The binder covers a mostly helical surface on an HTH hxlR-type domain-containing protein from Bacteroidota, where exposed nonpolar side chains lie between charged and polar ones. Every verdict on binding is a prediction, and the structures too are computed rather than measured.

Target sequence: MDVTVVDPQAASVAAAIQNILTVSKRGPRLCPVRDVLDRVGDKWSLLAILHLGSAEAVRFNELRKQIDGISQRMLTVTLRSLEADGLVTRTAYAEVPPRVEYRLTALGQSLLGAVIALGNWATAHAPAIAQARQAFAG

Starting binder, 81 residues: SNLLADYDSLSEPQRRAVLRKFIPVFEKVAKEVEKEIRKALKEEGVDDDDDLDEKVDKEFNKYGMLAVLAAAGAEFAAQNQ

Co-folded model of the target and the binder:
């Protein structure tokens, strides 16, 4: 489907959100808060956060199965980045064989709540935003 | 009635339960967006499968996840009313 021929109201909400994400990614790079917000724009990071939020704790291979299409390498990189940002914690239990689990930290849970609230807001106000943009763009 | 809209007021077990219901809707919408990106990249001449996968992920991350979240939220609300 050619997006340039699309119903302006339906495309406007997606464009508005996309513009916000683009501006955020172009801003100053060294702010720790911005680096964390870039995680929620990343497909694999957000999917990992959602799945971890849906459970108390998840083992690596269970999470890899839950995230369709993710490679072992990509999940490893994703979890390390989330752990480094304080959003995920890794717990190794001294068992035979060893059991390793991942879970969201309190900070990760708080970020997920904020992301969902932003999505809810965008969904609730999509028609009004679309109408305002149409009127402004002439 | 829309538990995703009330997410912050839910208990932790309730949050887990509503996310378990939401995630399949989110993944369906994300796959649809990914397929559209893949199709567009193929039409632009990206033919190597490894190149294509990498470029699809890049393009998705450039524009996609909050838009997908909003669209999936709307779909979820419609299914649960």
């Amino acid at each position: 489907m050619d997006v340039t021929v699309v119903d302006p109201q339906a495309a406007s909400v997606a464009a508005a959100i996309q513009n916000i994400l683009t501006v955020s990614k172009r801003g100053p790079r060294l702010c720790p808060v911005r680096d964390v917000l870039d995680r929620v724009g990343d497909k694999w990071s957000l999917l990992a956060i959602l799945h971890l939020g849906s459970a108390e704790a998840v083992r690596f291979n269970e999470l890899r199965k839950q995230i369709d299409g993710i490679s072992q390498r990509m999940l490893t990189v994703t979890l390390r980045s989330l752990e480094a940002d304080g959003l995920v914690t890794r717990t190794a239990y001294a068992e035979v064989p060893p059991r390793v689990e991942y879970r969201l930290t309190a900070l990760g849970q708080s970020l997920l709540g904020a992301v969902i609230a932003l999505g809810n807001w965008a969904t609730a106000h999509a028609p009004a935003i679309a109408q305002a943009r149409q009127a402004f763009a002439g | 009635s829309n538990l995703l809209a009330d997410y912050d007021s839910l208990s932790e077990p309730q949050r887990r339960a509503v996310l378990r219901k939401f995630i399949p809707v989110f993944e369906k919408v994300a796959k649809e967006v990914e397929k559209e990106i893949r199709k567009a990249l193929k039409e632009e001449g990206v033919d190597d499968d490894d190149d294509l996968d990498e470029k699809v992920d890049k393009e998705f991350n450039k524009y996609g996840m909050l838009a997908v979240l909003a669209a999936a939220g709307a779909e979820f609300a419609a299914q649960n009313q």

Binder helix 2 runs along target L46, L47, L50 and H51 and the turn around S54. Helices 1 and 4 meet the target helix spanning G113 to T123, while the end of helix 3 and the following loop sit by target G41 to K43. Each variant is made from the current lead, initially the starting binder, and compared with it.

## Variant 1: F60K

Binder F60, in helix 3, rests against target K43. There is reason to expect that F60K weakens binding. The lysine hardly reaches K43, and binder N61 loses its hydrogen bonds to target D42 and the K43 backbone. Placing one positive charge beside another is a plausible cause.

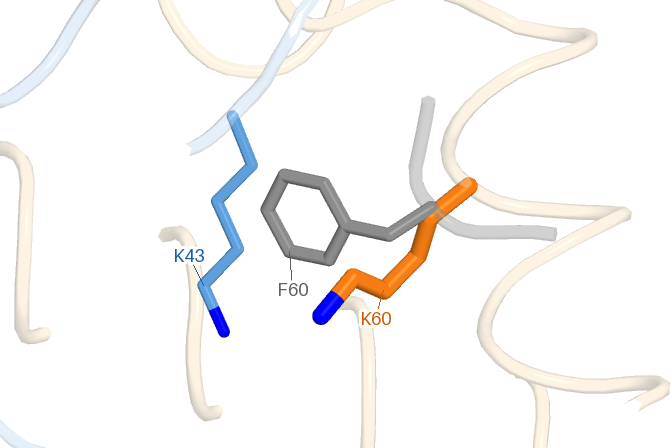
F60K beside target K43, with the old side chain in gray, the new one in orange and target residues in blue. Throughout, dashed lines are the polar contacts of just the one model drawn; the description keeps to bonds found in a majority of the models.

## Variant 2: K31V

K31, in helix 2, forms a salt bridge with target D68. According to the prediction, the K31V variant binds about as well as the current lead. Valine makes no lasting contact, and the bond from binder N61 to target D42 also goes, so neither interaction seems essential.

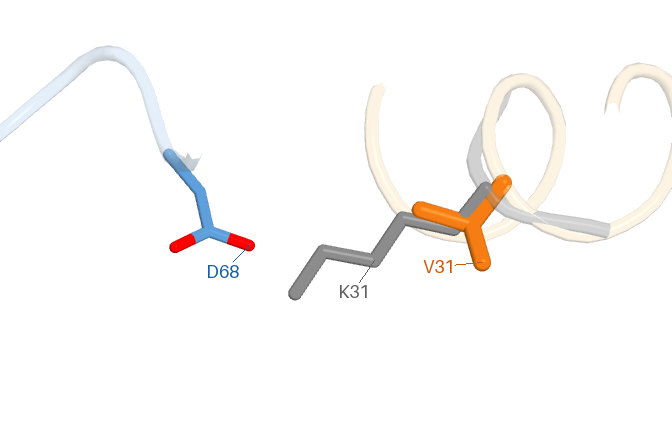
K31V with target D68.

## Variant 3: N61G

Loop residue N61 hydrogen-bonds to target D42 and the backbone of K43. Bottom line on N61G: predicted binding is essentially unaffected. Glycine only grazes target G41 and D42. Exposed hydrogen bonds often add little, since water can replace them.

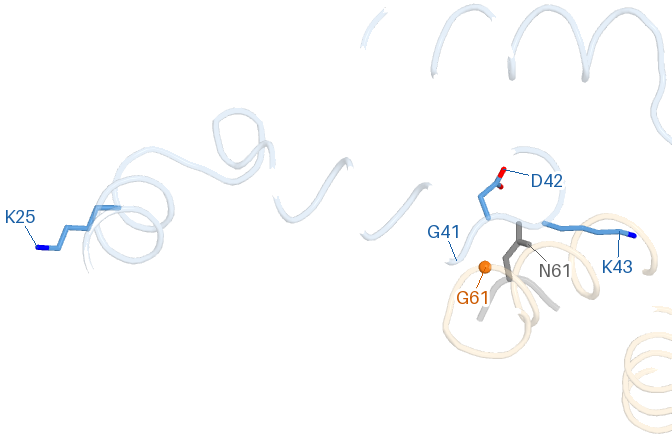
N61G with target G41, D42 and K43.

## Variant 4: G73T

G73, in helix 4, only brushes target T123. G73T is expected to strengthen binding, and it becomes the current lead. Threonine packs against target G119 and N120, binder F22 gains contact with target L50, and the backbone of binder A74 bonds to target T123. A small side chain probably fills space left open between two facing glycines.

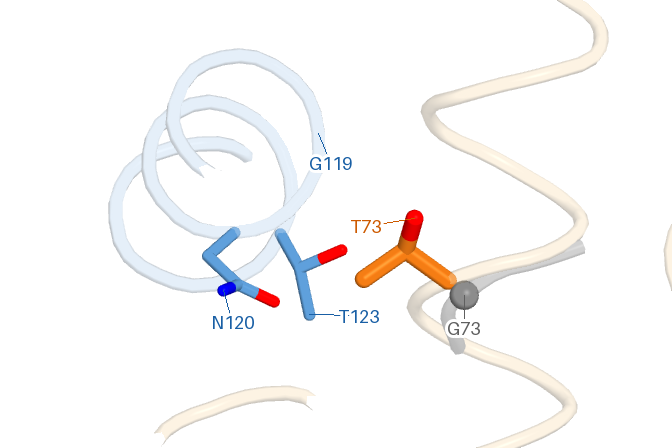
G73T with target G119, N120 and T123.

## Variant 5: D6N, K58E, A78K

D6, K58 and A78, in helices 1, 3 and 4, have no steady contact with the target. The prediction has this variant binding much like the current lead. The replacements also stay clear of the target, which probably explains why the altered charges matter little.

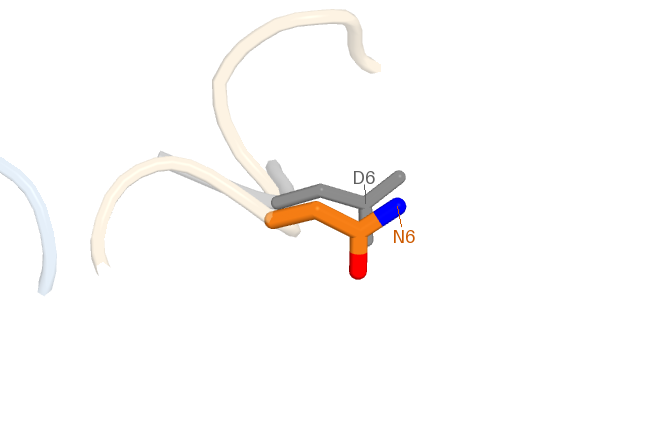
D6N, with no target residue near enough to draw.

## Variant 6: A5H, E27Y, L69H

A5 in helix 1 grazes target N120, E27 in helix 2 hydrogen-bonds to target H51, and L69 in helix 4 lies on target V115 and G119. The bottom line for these mutations is poorer predicted binding.

H5 still only grazes N120. Y27 keeps a bond to H51 and adds contacts with target L47 and D68. H69 trades G119 for target I116, and binder E34 loses its salt bridge to target K43. A polar histidine on a nonpolar patch is a reasonable suspect, though no mutation is isolated.

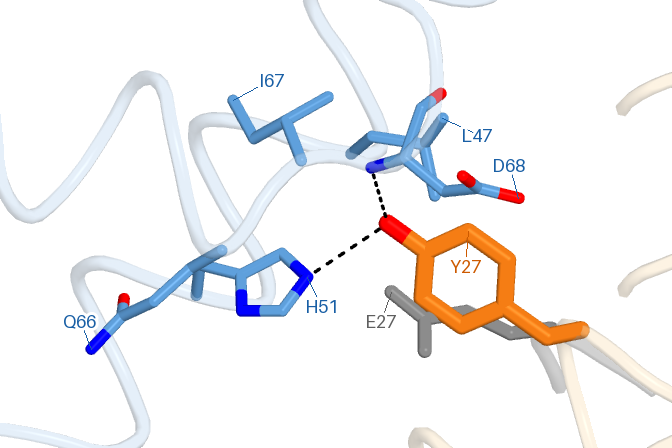
E27Y with target L47, H51 and D68.

## Variant 7: F60L

F60 lies against target K43 in the current lead. F60L is expected to make binding neither stronger nor weaker. Leucine keeps that contact, suggesting that an aromatic ring is unnecessary here.

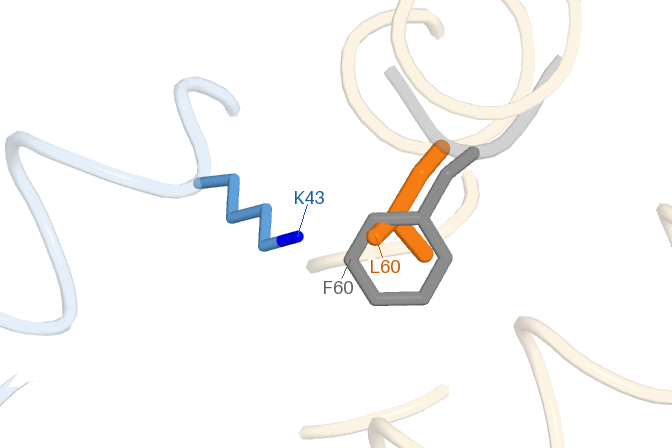
F60L with target K43.

## Variant 8: F60M

The same F60, next to target K43, now becomes methionine. According to the prediction, F60M binds better, and it joins G73T in the current lead. Methionine leaves K43 and only skims target G41, so the contacts do not explain the gain. Its flexible, uncharged chain may let the helices settle more comfortably.

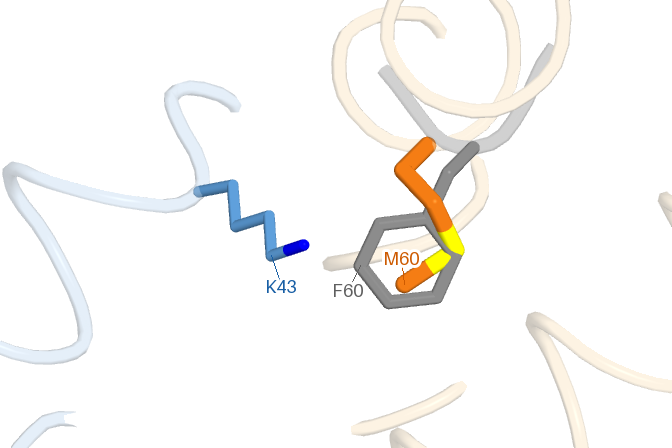
F60M with target K43.

## Variant 9: L69Y

L69 sits against target V115, L118 and G119. Bottom line on L69Y: much poorer predicted binding. Tyrosine hydrogen-bonds to the backbone of target V115 and I116, but leaves L118, and binder T73 loses contact with target N120. The larger, polar-tipped ring probably disturbs the seating of helix 4.

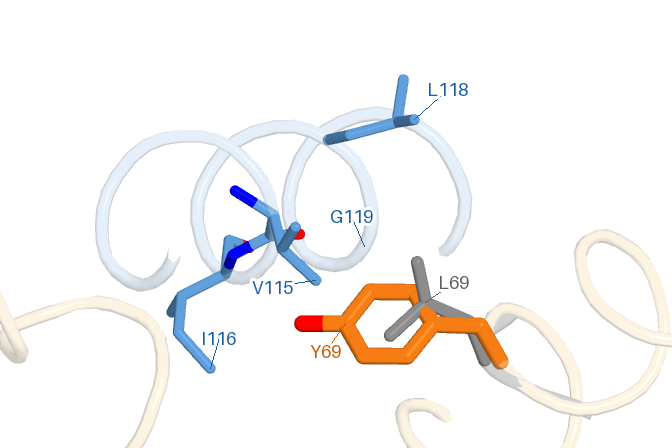
L69Y with target V115, I116, L118 and G119.

## Variant 10: A5K, L66Y, A74L

A5 grazes target N120. In helix 4, L66 lightly touches target V40 and L118, while A74 packs against target T123 and bonds to it through its own backbone. There is reason to expect little change in binding from these mutations. K5 and L74 keep the old contacts, and Y66 meets target V40 and G41 and bonds to the L37 backbone. These positions appear to have room, although opposing effects could cancel.

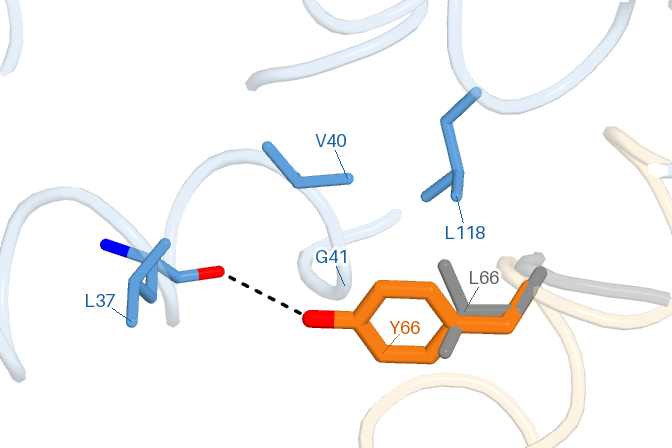
L66Y with target L37, V40, G41 and L118.

## Variant 11: A30L

A30, in helix 2, makes no lasting target contact. The A30L variant is predicted to bind about the same as the current lead. Leucine reaches target L47, but this nonpolar contact is apparently insufficient alone, and the mutation is not kept at this point.

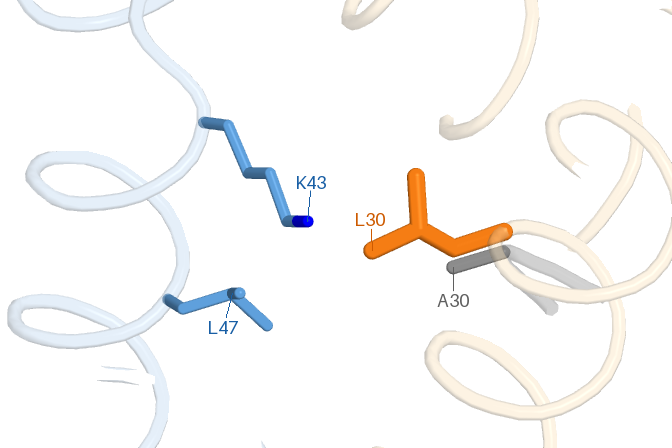
A30L with target K43 and L47, the old binder overlaid on the new pose.

## Variant 12: L19F

L19, in helix 2, nestles against target G53 and S54. The bottom line on L19F is far weaker predicted binding. Phenylalanine keeps those neighbors and adds target L50, L112 and I116. Given the outcome, the extra contacts may reflect crowding by a rigid ring.

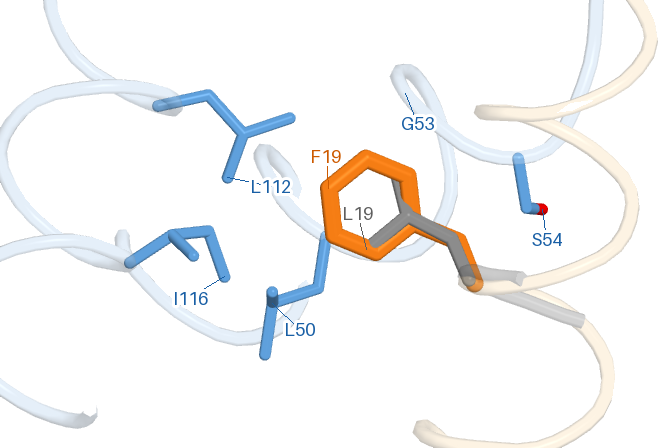
L19F with target L50, G53, S54, L112 and I116.

## Variant 13: Y7D, F22Y, E34S

Y7, in helix 1, covers target L112, G113 and I116. In helix 2, F22 touches target L50 and E34 pairs with target K43. These mutations are expected to weaken binding greatly. D7 and S34 lose their contacts, Y22 scarcely reaches L50, and binder T73 leaves target N120. Lost nonpolar coverage probably contributes, but the blame cannot be divided.

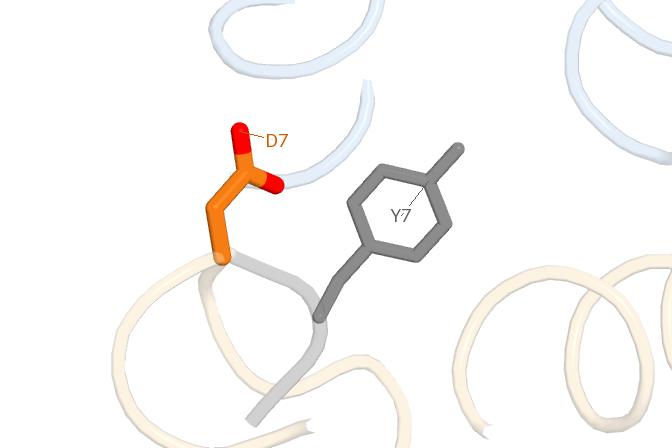
Y7D, with the old binder overlaid on the new pose and no target residue near enough to draw.

## Variant 14: A30L, D51E, A70N

Neither A30 nor helix 3 residue D51 steadily touches the target, and A70, in helix 4, skims target A122 and T123. According to the prediction, this variant binds better, and all three mutations enter the current lead.

L30 packs against target K43 and L47, N70 meets A122, and E51 stays off the target. In the binder loop, K62 gains a salt bridge to target D38 and a backbone bond with target G41, while N61 loses its bond to the K43 backbone. Since A30L alone changed little, the gain presumably needs another of the mutations or their combination.

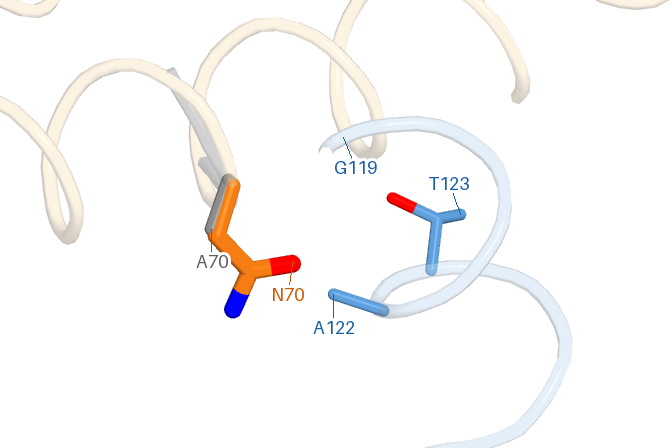
A70N with target G119, A122 and T123.

## Variant 15: I23H

I23, in helix 2, lies on target L50 and H51. Bottom line on I23H: predicted binding falls sharply. Histidine keeps both neighbors and bonds to the L50 backbone, but binder F22 loses target L50 and binder F26 loses target L46. The polar ring seems to disrupt the surrounding nonpolar packing.

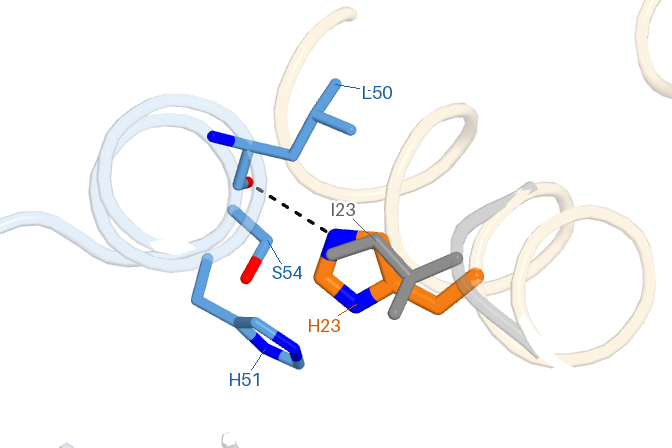
I23H with target L50, H51 and S54.

## Variant 16: M65Y

M65, in helix 4, fits against target G41, K43 and L46. There is reason to expect weaker binding from M65Y. Tyrosine retains only K43, and binder L30, K62 and L69 each lose an interaction, despite gains at binder R16 and L66. The stiff ring probably cannot follow the surface as methionine does.

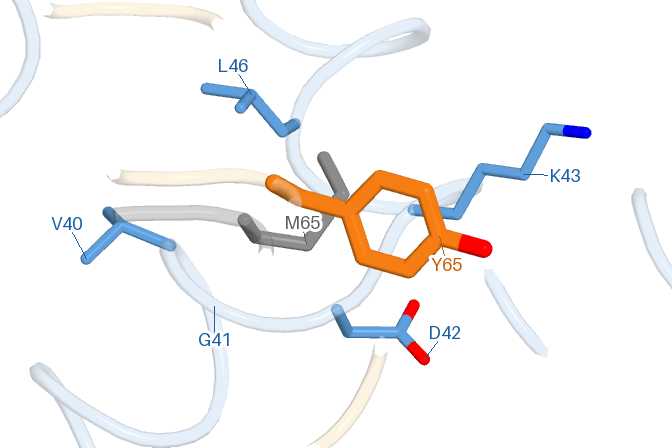
M65Y with target G41, K43 and L46.

## Variant 17: L19I, F22V, F26R

Along helix 2, L19 touches target G53 and S54, F22 touches target L50, and F26 spans target L46, L47 and L50. The prediction puts this variant far below the current lead. The modelled pose is too uncertain for its contacts to be read. Shrinking one nonpolar side chain and charging another could undermine the core, but that remains conjecture.

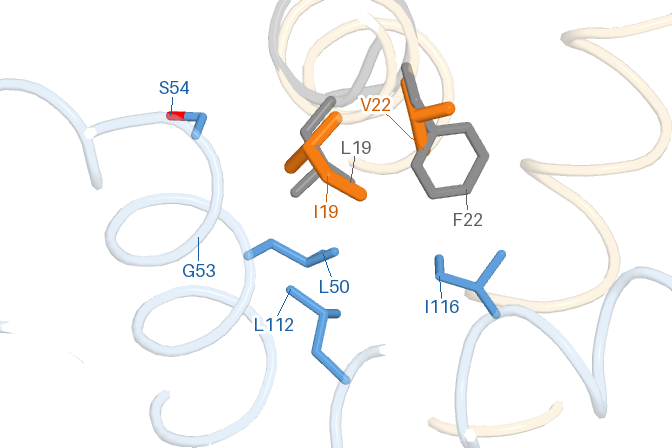
L19I and F22V with target L50, G53 and S54, the variant overlaid on the earlier design's pose.

## Variant 18: L4H, R15L, E34F

L4, in helix 1, rests on target I116 and bonds through its backbone to target N120. In helix 2, R15 has no steady contact and E34 forms a salt bridge with target K43. The bottom line here is much poorer predicted binding.

H4 adds a bond to N120 but leaves I116, L15 grazes target Q109, and F34 touches K43 without the charge pairing. Despite gains elsewhere, binder L69 and T73 lose target G119, and binder K62 loses its backbone bond to target G41. Any of the three mutations may contribute.

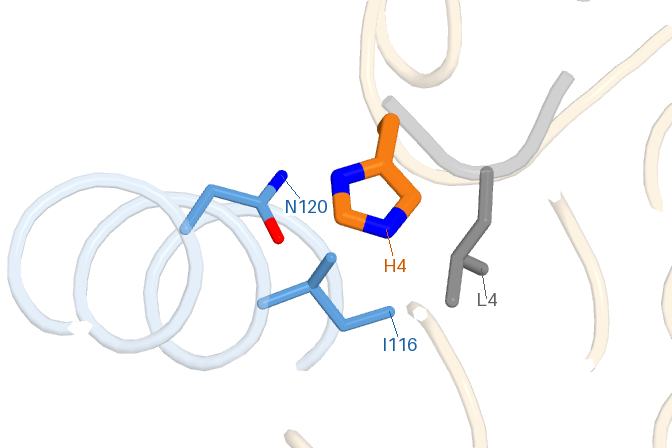
L4H with target I116 and N120.

## What this target wants

The best design is variant 14, carrying A30L, D51E, F60M, A70N and G73T. Its interface is modelled with confidence, and it is predicted to bind far better than the starting binder.

Final binder: SNLLADYDSLSEPQRRAVLRKFIPVFEKVLKEVEKEIRKALKEEGVDDDDELDEKVDKEMNKYGMLAVLNAATAEFAAQNQ

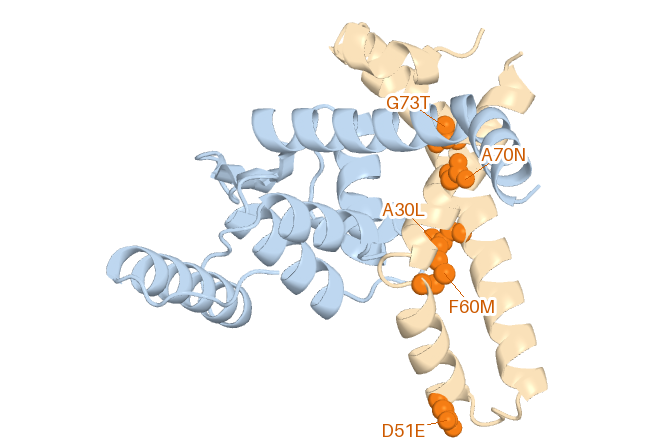
The final complex, with the target in pale blue, the binder in pale orange and side chains that differ from the start as orange spheres.

The predictions favor closely fitting nonpolar side chains at the center: binder L19 against target G53 and S54, I23 on target L50 and H51, M65 by target G41 and L46, and L69 on target V115 and G119. They also favor threonine over glycine at binder position 73, and methionine at 60, where leucine merely matches phenylalanine and lysine does worse.

Binder L4 and Y7 over target I116, F22 and F26 over target L50, and E34 beside target K43 look worth keeping, although they were changed only in groups. The polar contacts of binder K31 and N61 appear dispensable. Above all, the predictions argue against putting bulky or polar rings at binder positions 19, 23, 65 and 69, even when they bring new contacts or hydrogen bonds.